The target is a DUF4288 domain-containing protein from Allokutzneria: MPWFSASARYASTVECDGLSTISRSVWVFELPDTGERLWADARARALEIARRDEHGYLNADGRRVQWELIDVQTLDLLGDTVEDGREVYSEMRDPSEAELREWPARTRFDPENTPPHQTGI

The starting binder is a nanobody, numbered sequentially along its chain: QVQLQESGGGLVQAGGSLRVSCAASGRTFSINAMAWFRQAPGKEREFLAAMNWDGDEAYGDSVRGRFTISRDYAKNSVDLQLDGLRPEDTAVYYCAASDSNRLLPSADRYHYWGQGTQVTVSS

Structure prediction before any mutation:
Amino acid sequence: MPWFSASARYASTVECDGLSTISRSVWVFELPDTGERLWADARARALEIARRDEHGYLNADGRRVQWELIDVQTLDLLGDTVEDGREVYSEMRDPSEAELREWPARTRFDPENTPPHQTGI
Amino acid sequence: QVQLQESGGGLVQAGGSLRVSCAASGRTFSINAMAWFRQAPGKEREFLAAMNWDGDEAYGDSVRGRFTISRDYAKNSVDLQLDGLRPEDTAVYYCAASDSNRLLPSADRYHYWGQGTQVTVSS
Repeated sequence: MPWFSASARYASTVECDGLSTISRSVWVFELPDTGERLWADARARALEIARRDEHGYLNADGRRVQWELIDVQTLDLLGDTVEDGREVYSEMRDPSEAELREWPARTRFDPENTPPHQTGI
Repeated sequence: QVQLQESGGGLVQAGGSLRVSCAASGRTFSINAMAWFRQAPGKEREFLAAMNWDGDEAYGDSVRGRFTISRDYAKNSVDLQLDGLRPEDTAVYYCAASDSNRLLPSADRYHYWGQGTQVTVSS
């Protein structure tokens, strides 16, 4: 069964304050191979999954927070398996004005400075 | 594997307060959100509150202003303070956990569940 990856963006609004947060989710899913309909089915399934994450709640201040789907930005066919080390998502963007200004000041990137992931709960 | 253990349930008079606690053990580094649900007999499981890794809090509409989720760093637990209790709040209270940082109110989005603790509110 073919596997896909999808990415989607969401926006949160807070009652009276407006736009608060933009977020991105990435996930993988599989479908039956429906031949010429496969990509249409994959797009429909990605939208279905993405819409499940639209939600609302009251925050600590008692204000309504609403998360709404902006778009499904990417949809990629991965093949019949997802093997270890498989890239499922990538992003390219233009540098910001600040990034362009500061780039010559850097001598080296140090990937070893990546902080370990921690859960605080 | 993650194990969740609720505590603090019991019998309380209407208008009273109770604090329920949820301790997580095992592979807890994979948990990014914890939530409280409840289920009364014959009813669907109802979302009460959630907290994520960043400390954001979410509450269901039915418990607005009465229930408060918090961390207890000394106990490594996520607690729910139940204030202004009514007989309608009688239910089994469940702790749940997810590997998503989103504060989702749907029970099917949570991967780990405790056994539940009974809260009974008498008139």

All structures and binding effects here are computational predictions, not experimental measurements.

The first candidate, W53I, ranks about level with the starting design, which remains the parent. In the binder's CDR2, Trp53 lies against target Gln118 and Gly120, whereas the smaller isoleucine only grazes target Thr119. Binder Met34 and Arg71 also lose their packing against target Ile121, so these loop contacts seem dispensable here.

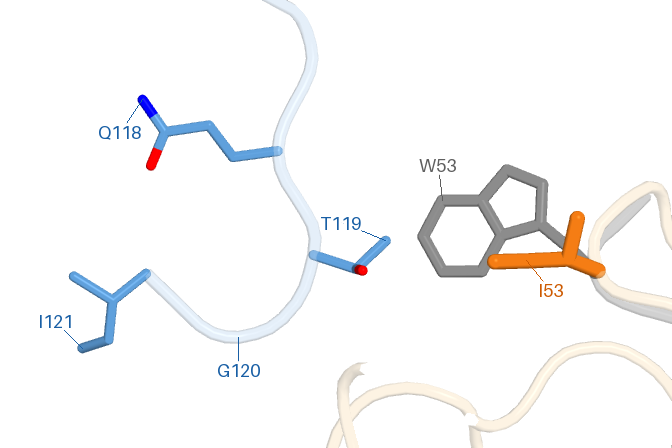
W53I beside target Gln118 to Ile121, with the old side chain gray, the new one orange and target residues blue. In every panel, a dashed line is a polar contact in that particular model; only those that persist from model to model count as bonds in the text.

S30D/M34Q/Y59A/R109P scores far below the parent. The binder cannot be placed reliably, so we can only consider what is removed: Met34 against target Ile121, the Tyr59 ring against target Leu58 and Asn59, and the salt bridge from Arg109 to target Asp53. Any of these losses could contribute.

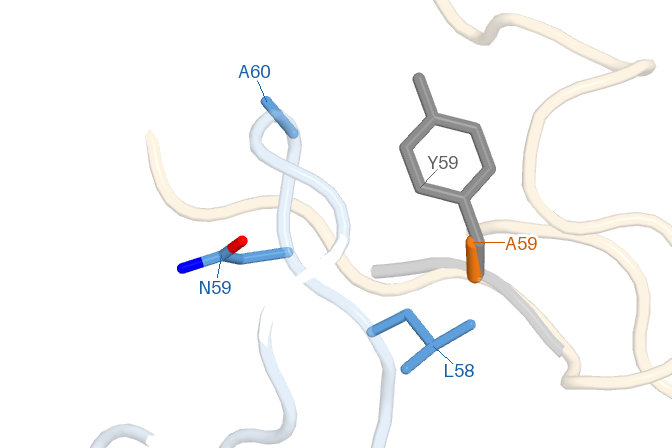
Y59A on the parent's pose, near target Leu58, Asn59 and Ala60.

With W53L/R102F, the ranking is essentially unchanged. In CDR3, Arg102 hydrogen-bonds to target Ser23 and Ser25 and pairs with target Asp53. Phenylalanine gives up those bonds but adds packing against target His55 and Trp67, which may compensate. Leu53 still meets target Gly120, while binder Leu103 loses its backbone hydrogen bond to target His55.

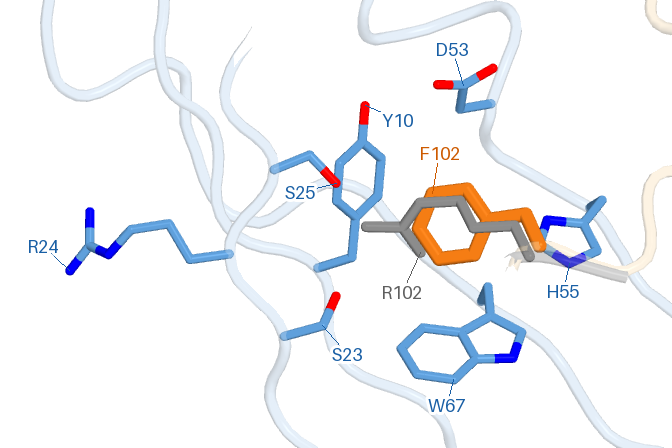
R102F among target Ser23, Ser25, Asp53, His55 and Trp67.

A58I/R109M is expected to hurt badly, and no dependable binding arrangement emerges. Methionine cannot replace the charge pairing with target Asp53, and isoleucine adds branched bulk where binder Ala58 meets target Tyr57. The two effects cannot be separated.

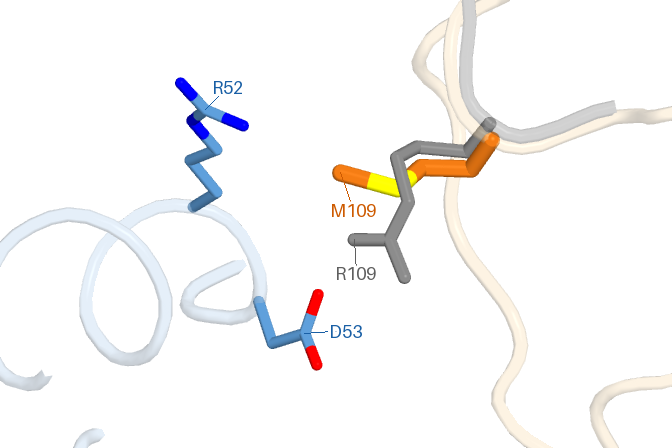
R109M on the parent's pose, near target Arg52 and Asp53.

The CDR3 pair L103I/R109G also ranks far lower, with the binder's position uncertain. Isoleucine reshapes the side chain resting on target Tyr57, and glycine removes the salt bridge. Loss of Arg109 is becoming the common suspect.

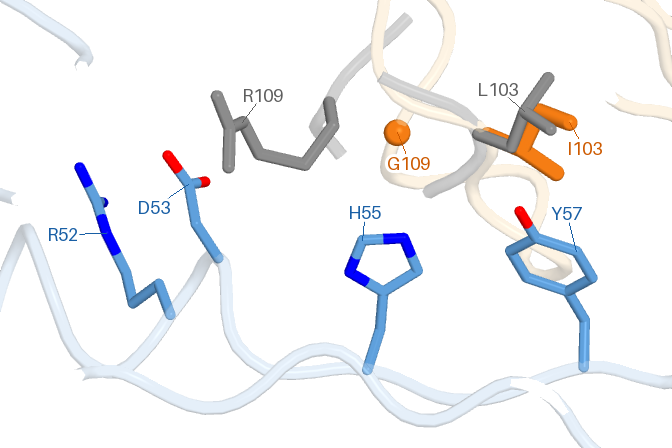
L103I/R109G with target Asp53, His55 and Tyr57.

A58G/R102Y scores above the starting design and becomes the parent. Tyr102 hydrogen-bonds to target Ser23 and Ser25, as arginine does, and packs against target His55 and Trp67, as phenylalanine does. A ring with a hydroxyl plausibly suits this partly polar, partly aromatic strand surface. Gly58, which only brushes target Tyr57 and Leu58, may share the credit. The gain comes despite losing the backbone bond from binder Leu103 and the contact between binder Glu57 and target Ala60.

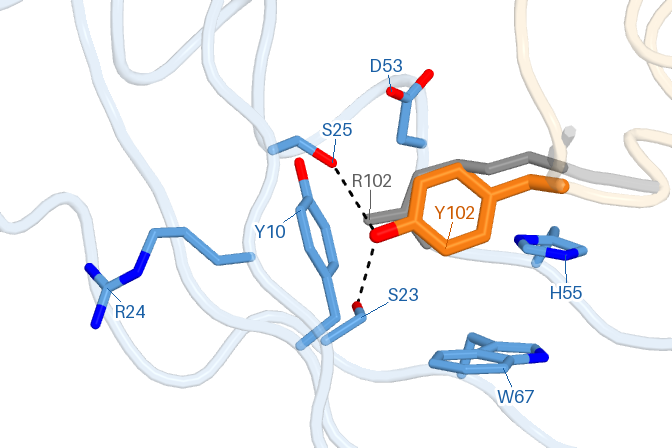
R102Y among target Ser23, Ser25, His55 and Trp67.

Against this parent, A33P/Y102W/L103V/L104F ranks much lower. Trp102 keeps aromatic packing but loses the bonds to the target serines, and Pro33 in CDR1 gives up a faint contact with target Ile121. Val103 and Phe104 retain their packing partners, and Val103 even regains the backbone bond. The missing hydroxyl or proline's backbone constraint could be responsible.

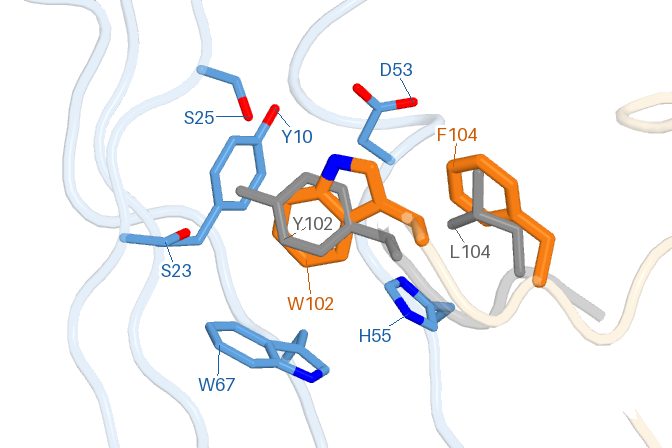
Y102W/L104F with target Ser23, Ser25, Asp53, His55 and Trp67.

F29W/G58M/L103R/L104E scores far below the parent and yields no trustworthy pose. Charges replace the binder leucines that cover target Tyr57, His55 and Asp53, and Glu104 might be repelled by that aspartate. Added bulk at binder positions 29 and 58 could also interfere.

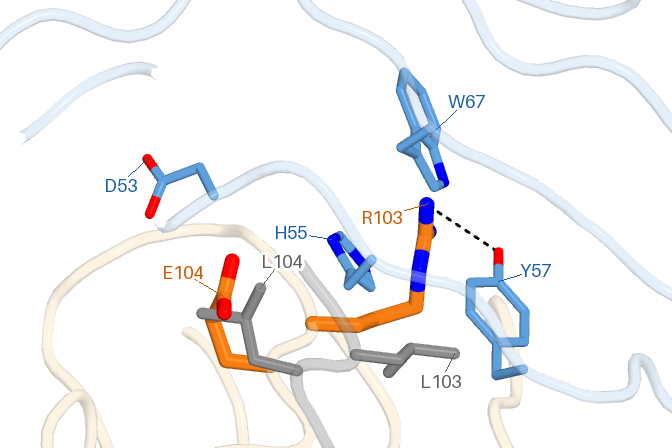
L103R/L104E near target Asp53, His55 and Tyr57.

On its own, Y59L is expected to hurt severely. Binder Tyr59 makes a backbone-to-backbone hydrogen bond with target Leu58 and rests against target Asn59. Leucine could in principle keep that bond, yet the complex no longer models convincingly. The tyrosine side chain may hold this stretch of CDR2 against the target strand.

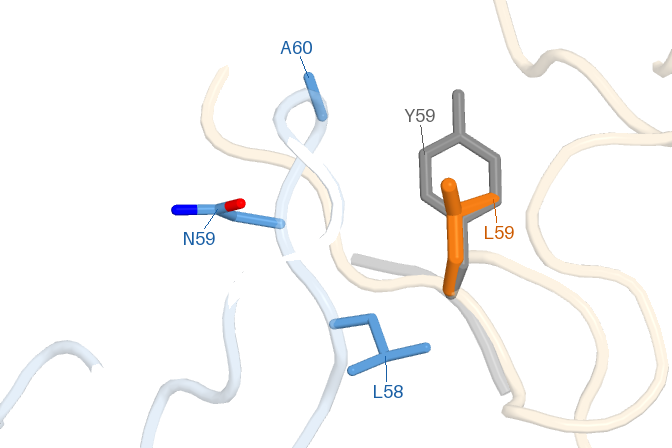
Y59L on the parent's pose, beside target Leu58, Asn59 and Ala60.

The candidate F29Y/D54E/Y102H/L104N ranks lower. His102 keeps target His55 but loses target Trp67 and the serines, while Asn104 trades packing against target Asp53 for a hydrogen bond to the backbone of target Arg52. Binder Tyr29 and Glu54 make little or no contact, so the CDR3 mutations are the likelier cause.

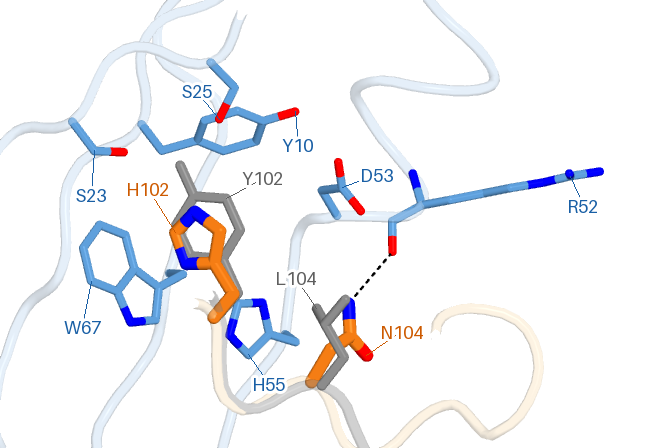
Y102H/L104N with target Ser23, Ser25, Arg52, His55 and Trp67.

L104F alone ranks higher and is carried forward. Phe104 meets the same target residues as leucine, Asp53 and His55, but its broad, flat ring may cover them better. Binder Tyr59 also picks up target Ala60. The earlier setback that included L104F therefore probably arises from the accompanying mutations or their combination with it.

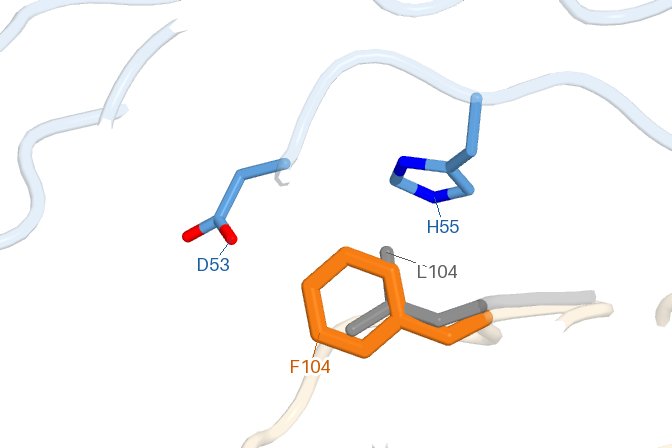
L104F against target Asp53 and His55.

F29S/I31L/W53I/S106R is expected to help, and it becomes the new parent. None of these binder positions holds a steady contact in the preceding design. Now Leu31 forms a backbone-to-backbone hydrogen bond with target Ile121, Ile53 sits against target Gln118 and Gly120, and Ser29 skims the same loop. In CDR3, Arg106 lies along target Arg52 and hydrogen-bonds to its backbone, despite bringing positive charges together. W53I alone makes no clear difference in the starting design, and no single mutation can claim this gain.

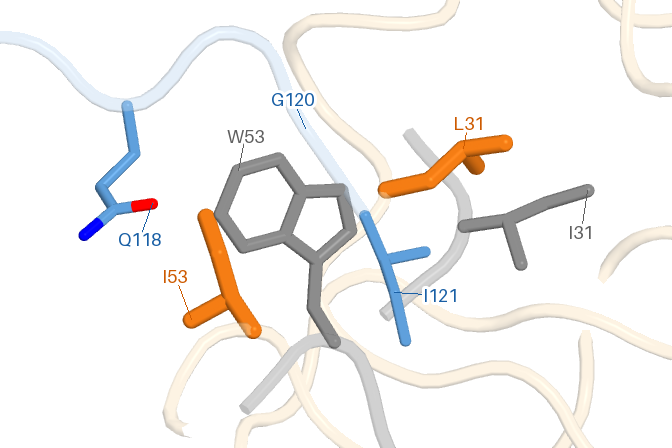
I31L/W53I beside target Gln118, Gly120 and Ile121.

T28Q/S29A/Y59L/Y102N scores far below that parent. Leu59 keeps its backbone bond, but its packing shifts from target Asn59 and Ala60 to Leu58, and Asn102 retains only target His55. Binder positions 28 and 29 lose their light loop contacts, while Leu31 loses its bond to target Ile121 and Met34 its packing there. Removing the tyrosines is a plausible cause, with effects spreading across the interface.

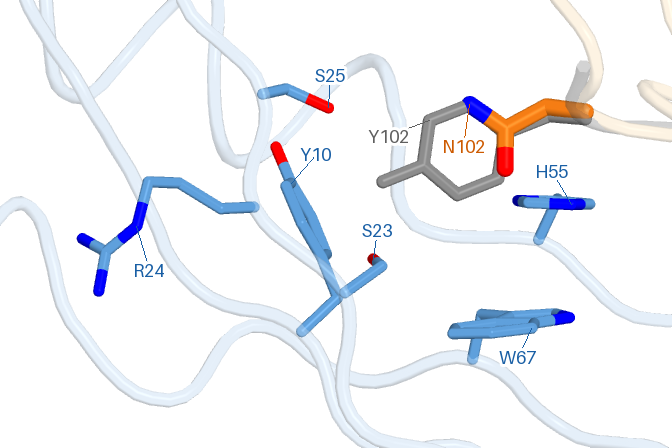
Y102N among target Ser23, Ser25, His55 and Trp67.

For I53L/G58E/L103F/R109I, the ranking is again much lower, and the binder has no well-defined placement. The charge partner of target Asp53 is gone, and larger side chains at binder positions 58 and 103 might crowd target Tyr57.

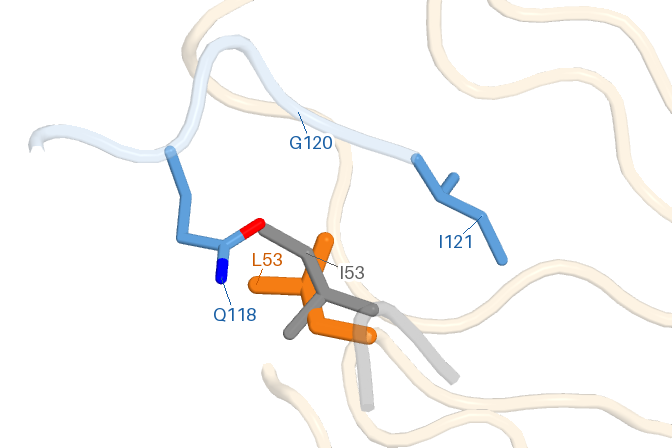
I53L on the parent's pose, near target Gln118, Gly120 and Ile121.

A33T/F104L is expected to hurt substantially. Thr33 loses alanine's glancing contact with target Ile121, while Leu104 still meets target Asp53 and His55. The direction agrees with the earlier benefit of phenylalanine, but the contacts do not explain so large a drop.

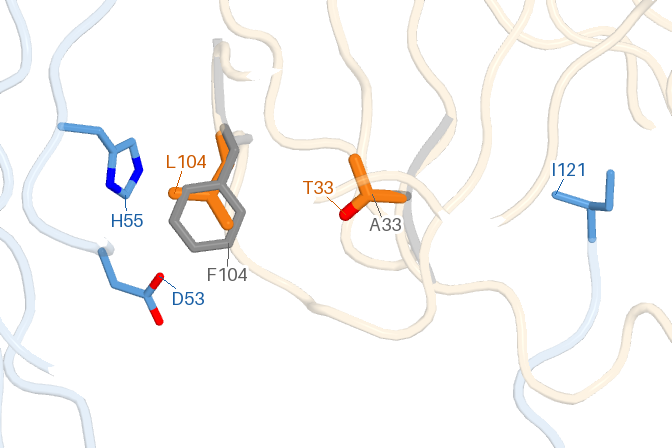
A33T/F104L with target Asp53, His55 and Ile121.

The best design overall carries F29S/I31L/W53I/A58G/R102Y/L104F/S106R and ranks far higher than the start, with moderate confidence in its predicted interface: QVQLQESGGGLVQAGGSLRVSCAASGRTSSLNAMAWFRQAPGKEREFLAAMNIDGDEGYGDSVRGRFTISRDYAKNSVDLQLDGLRPEDTAVYYCAASDSNYLFPRADRYHYWGQGTQVTVSS

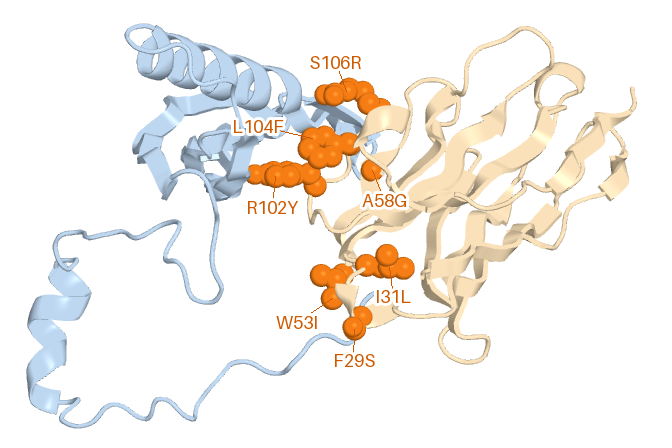
The whole final complex, with the target pale blue, the binder pale orange and side chains that differ from the start as orange spheres.

For this target, the predictions favor a CDR3 that combines aromatic packing with well-placed polar groups. That means Tyr102, offering hydrogen bonds to target Ser23 and Ser25 and a ring to His55 and Trp67; Leu103 against target Tyr57; Phe104 over target Asp53 and His55; and a positive Arg109 paired with target Asp53. In CDR2 they favor Tyr59 alongside the target strand, with a small neighbor at position 58, while framework Asp61 pairs with target Arg64. Aliphatic Leu31 and Ile53 at the target's terminal loop, along with binder Ser29 and Arg106, are supported as a group.

Only the preferences for binder Tyr59 and Phe104 are isolated by single mutations. The combined mutations suggest avoiding loss of Arg109, bulk at binder position 58, charges at 103 and 104, replacement of Ala33, and substitutes for Tyr102 that abandon the target's serines.